# Fitting a nanobody to a molybdopterin synthase subunit

Our target is the molybdopterin synthase catalytic subunit from Botrimarina: MSDSAISVQLVTGPIGPSRPLLACDAGAVLLFEGIVRPTENGEPLDALDYEAYEPLTTRELQRLANRTLTDFGLIAMRVEHSVGCVAAGQVSFRLIVAAAHRAEAIGAIDRFINQMKQSIPLWKMPVYRLSND

Our starting binder is this nanobody: QVQLVESGGGLVQAGGSLRLSCAASGFTFSRNPMRWYRQAPGKEREWVAAIKTDPDLAYYADSVKGRFTISRDNAKNTVYLQMNSLKPEDTAVYYCNVRVYSRRRGIRNYWGQGTQVTVSA

Predicted starting complex, target first:
């Protein structure tokens, strides 16, 4: 396999436009995006600032992606997560999965996101809107 | 004003144990992850451990995993580093660290003054 079935990347700042996940044997390709909402704790939010602990964060994301691909029998996965500042309205997380059928892909996305939030060493800090900025 | 004060360092023989404490004030401790770093002479400061606001979520550098345990006590505004099976390469000044957001100053890193740990062969 000349291309890795799994791609994991931490991206400084917002995640750019998506590119297709080419998986010619896929019957389903699903995309999930985490978008920074314009409010946090009832207050207007300018941004989220994400912190990672390298190399641990990338390694643990890779391990989680490997387990997910194997356990759900996926064809391919692409995982992108922001580090640093991501403004409200921008994409901070993108997960694309390719599978033979939709059930595997839906299950994989749900479990991956739940486990990532629980176990991956990423922390977000809200940056609230300042007056007259 | 954010203040971090480390204590508990000292001289210990290889294989021994120490427990470091970091007393924190000037920010909402329970809402912020806490971190330990260390700096050996002539080397860059390196990350050692972090603990999220959920005290069950703790993370470690490879060099200390299985030997060190980070914990926190939100009632006392204190983070701890239990250091077991110490090796001479653990010799360093240990710092606790927090990133705090304020509307006036934005995001700032705060460091304690550090506590010396010396592990003799």
């Amino acid at each position: 396999m000349s291309d890795s079935a799994i791609s994991v990347q931490l991206v400084t700042g917002p995640i750019g436009p998506s590119r297709p996940l080419l998986a010619c044997d896929a019957g389903a390709v699903l995309l999930f995006e985490g978008i920074v909402r314009p409010t946090e704790n009832g207050e207007p939010l300018d941004a989220l600032d994400y912190e990672a602990y390298e190399p641990l964060t990338t390694r643990e994301l890779q391990r989680l992606a490997n387990r997910t691909l194997t356990d759900f029998g996926l064809i391919a996965m692409r995982v992108e997560h922001s580090v640093g500042c991501v403004a409200a309205g921008q994409v901070s997380f993108r997960l694309i999965v390719a599978a033979a059928h939709r059930a595997e892909a839906i299950g994989a996305i749900d479990r991956f996101i739940n486990q990532m939030k629980q176990s991956i060493p990423l922390w977000k800090m809200p940056v609230y809107r300042l007056s007259n900025d | 004003q954010v203040q971090l004060v480390e204590s508990g360092g000292g001289l210990v023989q290889a294989g021994g144990s120490l427990r470091l404490s970091c007393a924190a004030s000037g920010f909402t401790f329970s809402r912020n992850p806490m971190r330990w770093y260390r700096q050996a002479p002539g080397k860059e400061r390196e990350w050692v451990a972090a603990i999220k606001t959920d005290p069950d979520l703790a993370y470690y550098a490879d060099s200390v995993k299985g030997r060190f345990t980070i914990s926190r006590d939100n009632a006392k505004n204190t983070v701890y580093l239990q250091m077991n099976s110490l090796k001479p390469e653990d010799t360093a000044v240990y710092y606790c660290n927090v990133r705090v957001y304020s509307r006036r100053r934005g995001i700032r890193n705060y460091w304690g003054q550090g506590t010396q740990v010396t592990v003799s062969a």

Residues are numbered sequentially along each chain, without an antibody scheme. At the target site, strands present Tyr53, Trp123 and the stretch from Met125 to Tyr128, along with acidic Asp49 and Glu51. Helices and loops supply the rest, including Leu56, Pro121 and Leu130.

Every structure here is modelled, and every verdict on binding is a prediction from that model, not a measurement. Each mutant is built from and compared with the best design so far, which we call the template.

## CDR3 and CDR2 at the target's strands

We begin in CDR3, with phenylalanine in place of Tyr101, a substitution that is expected to help. The starting nanobody cannot be placed reliably on the target, whereas Phe101 settles against target Met125, Val127, Tyr128 and Leu130. Dropping the hydroxyl may suit the ring to these largely nonpolar neighbours, though we have no earlier pose to compare. This mutant becomes the template.

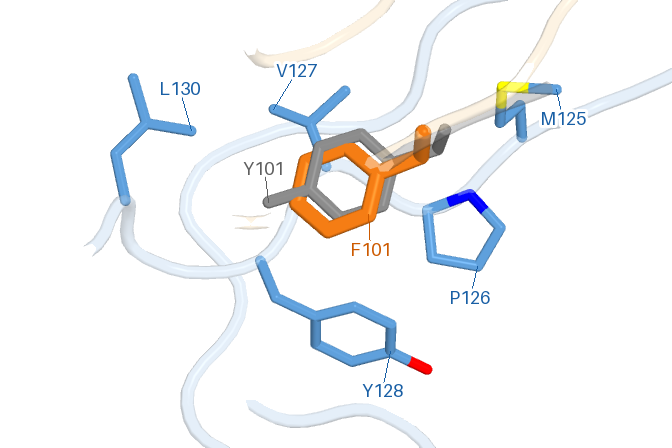
Phenylalanine (orange) in place of Tyr101 (gray), with target Met125, Pro126, Val127, Tyr128 and Leu130 in blue. Each close-up shows one of several predicted models, with close polar atoms joined by dashes; only those that persist from model to model count as bonds in the text.

Moving to CDR2, we put isoleucine in place of Tyr59, and predicted affinity is far higher. The tyrosine rests only on target Pro121. Isoleucine keeps that contact and adds target Tyr53, Leu56 and Trp123, while binder Leu57 also comes against Trp123. A compact, branched side chain seems to fit this hydrophobic patch better than a long, flat one. We carry both substitutions forward.

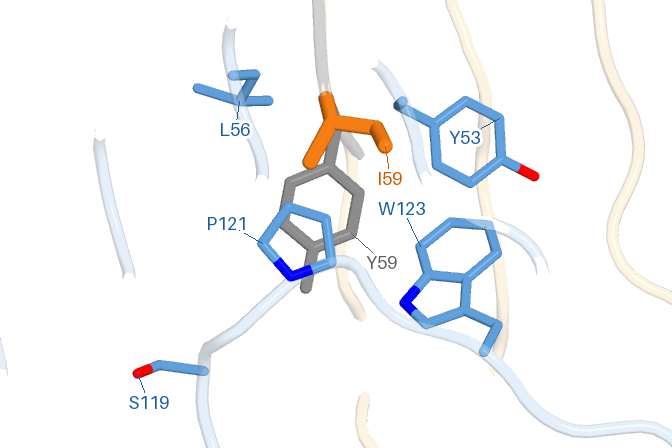
Isoleucine in place of Tyr59, with target Tyr53, Leu56, Ser119, Pro121 and Trp123.

Leucine in place of Phe101 is predicted to be deleterious. Of the ring's target partners, leucine keeps only Val127. Binder Arg99 gains packing against target Glu51, but binder Arg103 loses its backbone hydrogen bond with target Ser131. Being hydrophobic is apparently not enough here, and the template stands.

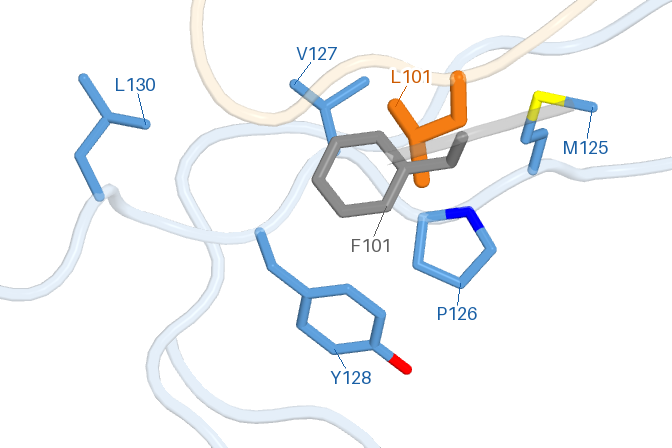
Leucine in place of Phe101, with target Met125, Pro126, Val127, Tyr128 and Leu130.

## CDR1 beside target Met125

With lysine in place of Asn32, predicted affinity is lower. The asparagine only grazes target Met125. Lysine forms a salt bridge with target Asp133, to which binder Thr28 also gains a hydrogen bond. But the nanobody shifts: its Ile59 leaves target Leu56, and its Phe101 leaves target Met125 and Tyr128. The new polar contacts probably do not repay that lost packing.

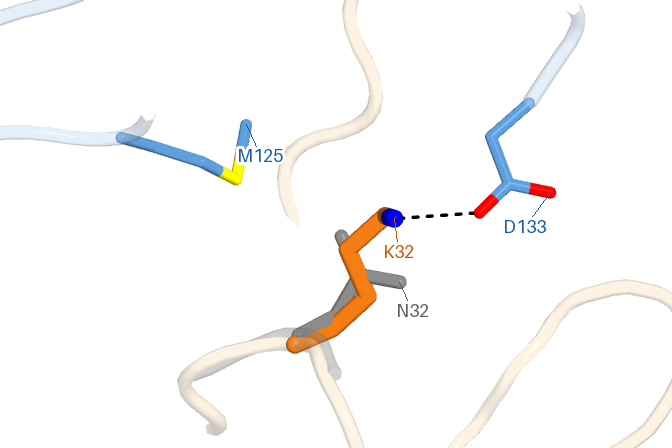
Lysine in place of Asn32, with target Met125 and Asp133 and the old binder laid onto the new pose.

Glutamine in place of Asn32 is expected to hurt as well. The longer amide still just brushes target Met125. Binder Pro33 gains packing against that methionine, and binder Arg35 and Arg99 against target Glu51, yet Ile59 and Phe101 lose the same contacts as with lysine. We keep asparagine.

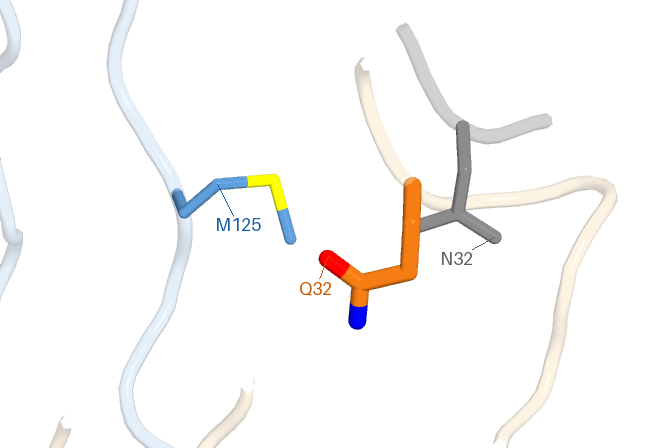
Glutamine in place of Asn32, with target Met125.

## CDR2 around target Trp123

Now take tryptophan in place of Ile51, which is predicted to be strongly deleterious. Isoleucine scarcely meets target Trp123, and tryptophan finds no lasting partner. The pose moves, giving framework Trp47 new contacts, but binder Arg35 and Ala50 lose their holds on target Tyr53, and binder Leu57 comes off Trp123. The extra bulk may disturb how CDR2 sits.

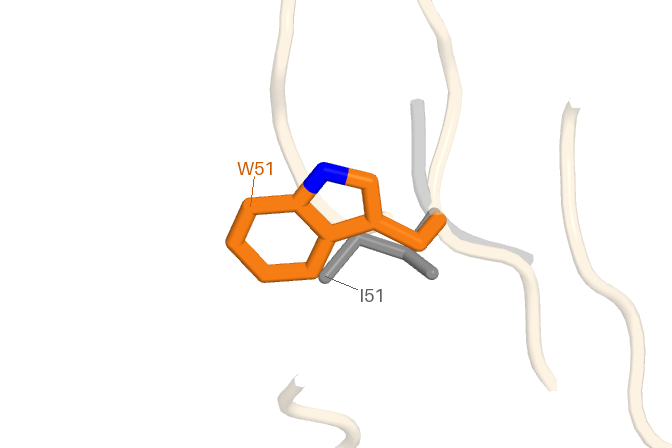
Tryptophan in place of Ile51, with the old binder laid onto the new pose.

Methionine in place of Leu57 gives much lower predicted affinity. Leucine lies against target Trp123, which methionine hardly reaches. As the binder shifts, its Arg35 loses the hydrogen bond to target Tyr53, its Ile59 leaves target Leu56, and its Phe101 leaves target Met125. Leucine's branched shape may provide support that a flexible chain cannot.

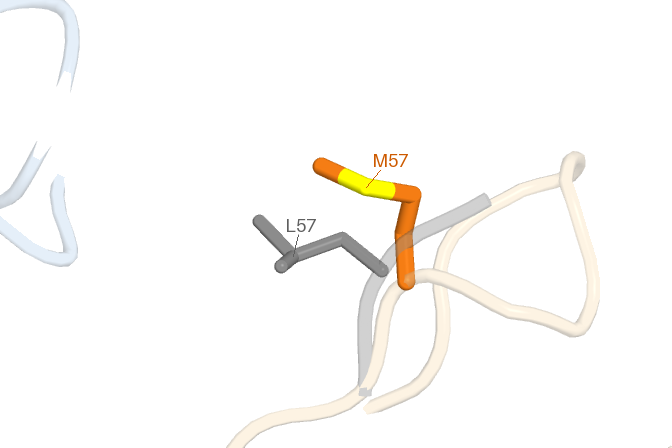
Methionine in place of Leu57, with the old binder laid onto the new pose.

What about glutamate in place of Ile59? It is expected to hurt badly. Where isoleucine nestles among target Tyr53, Leu56, Pro121 and Trp123, this mutant yields no dependable pose at all. Burying a charge in that patch is probably too costly. The template is unchanged.

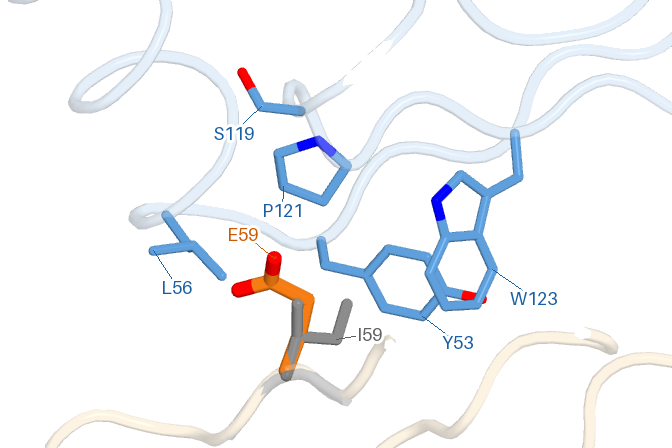
Glutamate in place of Ile59, laid onto the template's pose, with target Tyr53, Leu56, Ser119, Pro121 and Trp123.

## Along target Met125 to Leu130

In CDR3, methionine in place of Phe101 is predicted to be neutral. It retains target Met125, Val127 and Tyr128 but gives up Leu130, and binder Arg103 loses a hydrogen bond to the backbone of target Arg129. The ring thus appears dispensable, although without a gain the template keeps it.

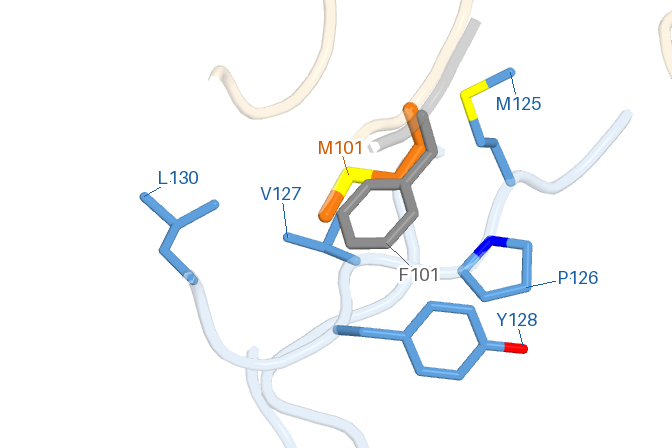
Methionine in place of Phe101, with target Met125, Pro126, Val127, Tyr128 and Leu130.

Further along CDR3, aspartate in place of Gly106 lowers predicted affinity. Glycine lightly touches target Leu130, while aspartate has no stable contact. Binder Arg105 gains a salt bridge with target Asp46, but binder Phe101 comes away from target Met125, Tyr128 and Leu130, so the cost looks indirect.

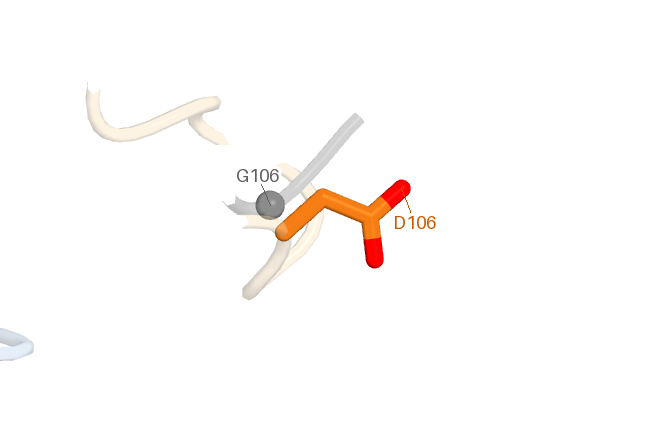
Aspartate in place of Gly106, with the old binder laid onto the new pose.

Proline in place of Gly106 is also expected to hurt. It makes no lasting target contact, and binder Arg103 loses both its packing against target Tyr128 and its hydrogen bond to the backbone of target Arg129. Proline may forbid a loop shape that glycine allows.

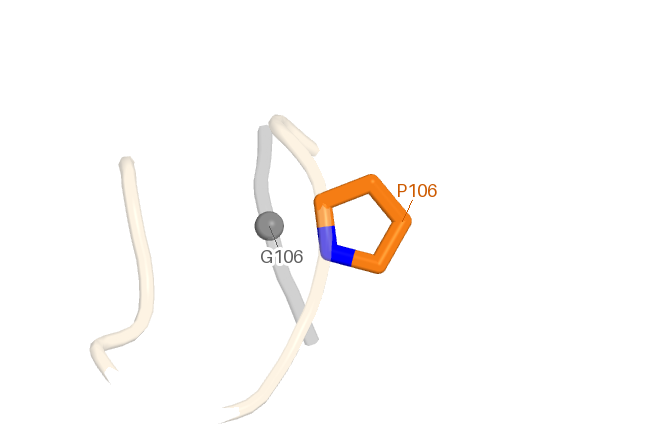
Proline in place of Gly106, with the old binder laid onto the new pose.

Over in CDR1, with tryptophan in place of Asn32, predicted affinity is far lower. A glancing touch on target Met125 becomes real packing, and binder Pro33 joins in. However, binder Arg35 loses its hydrogen bond to target Tyr53, binder Ile59 its contact with target Leu56, and binder Arg99 its salt bridge with target Glu51. The local gain seems to come at the expense of the wider interface.

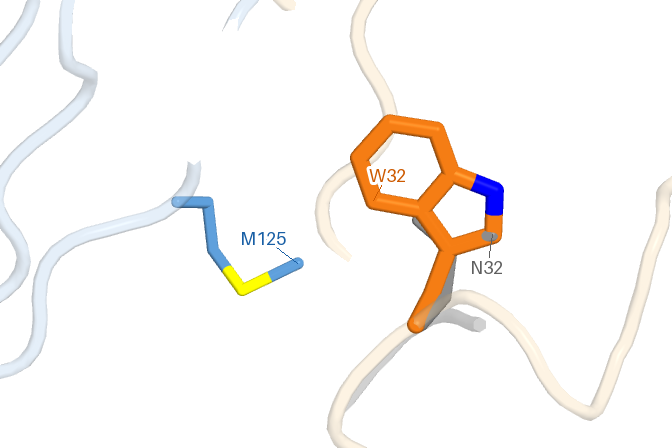
Tryptophan in place of Asn32, with target Met125 and the old binder laid onto the new pose.

Serine in place of Gly106 is predicted to be deleterious. Serine itself holds nothing on the target. Binder Arg105 picks up target Leu130, but binder Phe101 loses target Met125, and binder Arg103 loses its salt bridge with target Glu43 and its packing against Tyr128. Since even this small side chain carries a cost, the loop probably relies on glycine's backbone freedom. Glycine stays.

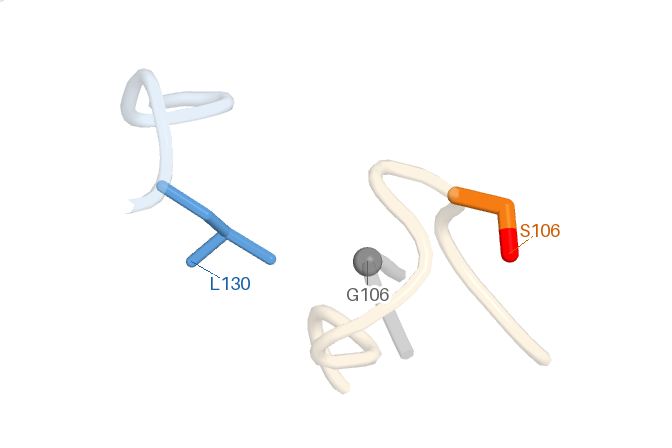
Serine in place of Gly106, with target Leu130.

## CDR3 and CDR2 across the strand surface

Lysine in place of Arg99, in CDR3, leaves predicted affinity about the same. Both residues form salt bridges with target Asp49 and Glu51, and lysine also leans on target Met125. Positive charge seems to matter more than the group that carries it. The template retains arginine.

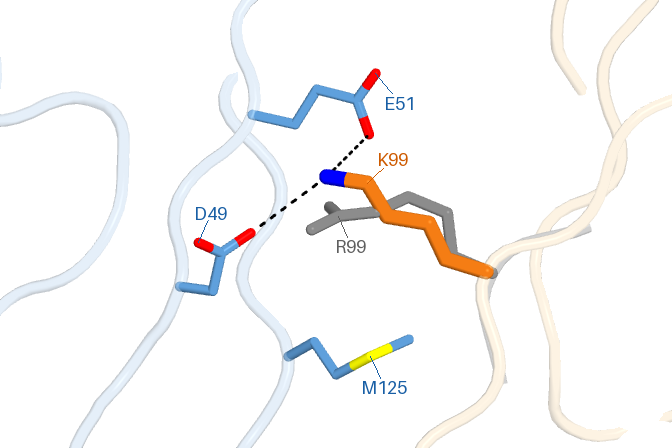
Lysine in place of Arg99, with target Asp49, Glu51 and Met125.

Serine in place of Phe101 is predicted to be beneficial. It gives up packing against target Val127, Tyr128 and Leu130, but keeps Met125 and makes a hydrogen bond to the backbone of target Pro126. Binder Arg103 loses its bond to the backbone of target Arg129. A well-placed hydroxyl plausibly outweighs these losses. Notice that phenylalanine, methionine and serine all reach Met125, whereas leucine does not. This mutant becomes the template.

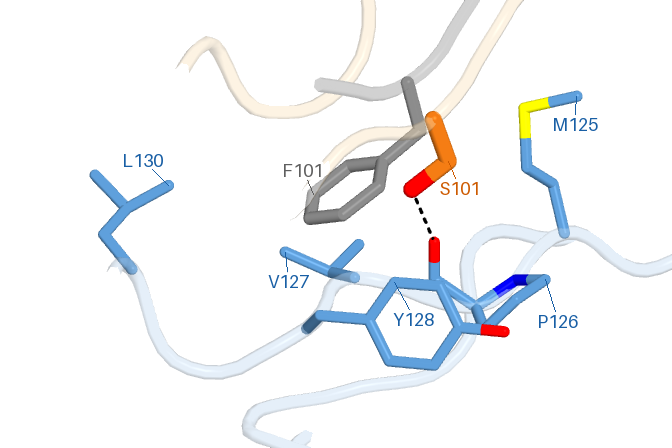
Serine in place of Phe101, with target Met125, Pro126, Val127, Tyr128 and Leu130.

In CDR2, asparagine in place of Lys52 is expected to make little difference. Either side chain lies against target Trp123, which suggests that the charge is not essential. Binder Arg104 loses a hydrogen bond to the backbone of target Asp133, at no evident cost. We keep lysine.

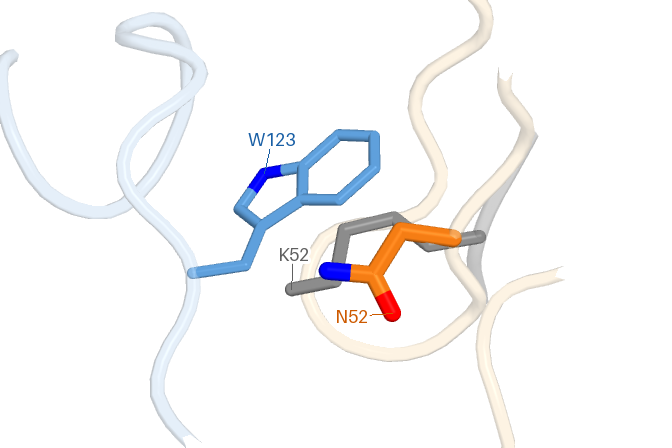
Asparagine in place of Lys52, with target Trp123.

## The whole interface

The best design has isoleucine in place of Tyr59 and serine in place of Tyr101, and its predicted affinity is far higher than the starting nanobody's. Its interface is modelled with confidence.

Here is its sequence: QVQLVESGGGLVQAGGSLRLSCAASGFTFSRNPMRWYRQAPGKEREWVAAIKTDPDLAIYADSVKGRFTISRDNAKNTVYLQMNSLKPEDTAVYYCNVRVSSRRRGIRNYWGQGTQVTVSA

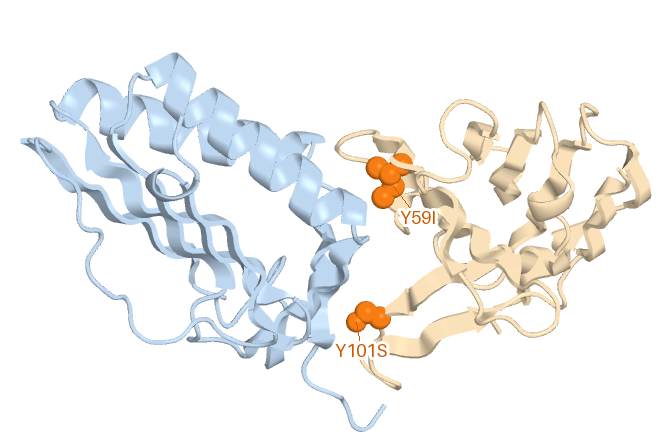
The final complex, with the target pale blue, the binder pale orange and the substituted Ile59 and Ser101 side chains as orange spheres.

So what does this target want? The predictions favor branched hydrophobic side chains in CDR2: isoleucine at binder position 59, among target Tyr53, Leu56, Pro121 and Trp123, and leucine at 57, against that same tryptophan. At binder position 101, they favor a residue that reaches target Met125, with serine and its hydrogen bond to the target backbone the best of those tried.

Around this core, the favored design meets the target's acids with positive charge. Binder Arg35 pairs with target Glu51, arginine or lysine at 99 with target Asp49 and Glu51, and binder Arg103 with target Glu43.

The predictions argue against negative charge at binder position 59, great bulk at 51, methionine at 57, and every tested replacement of Asn32 or Gly106. Several of those mutants gain contacts while loosening others, so judge each substitution by what happens across the whole interface.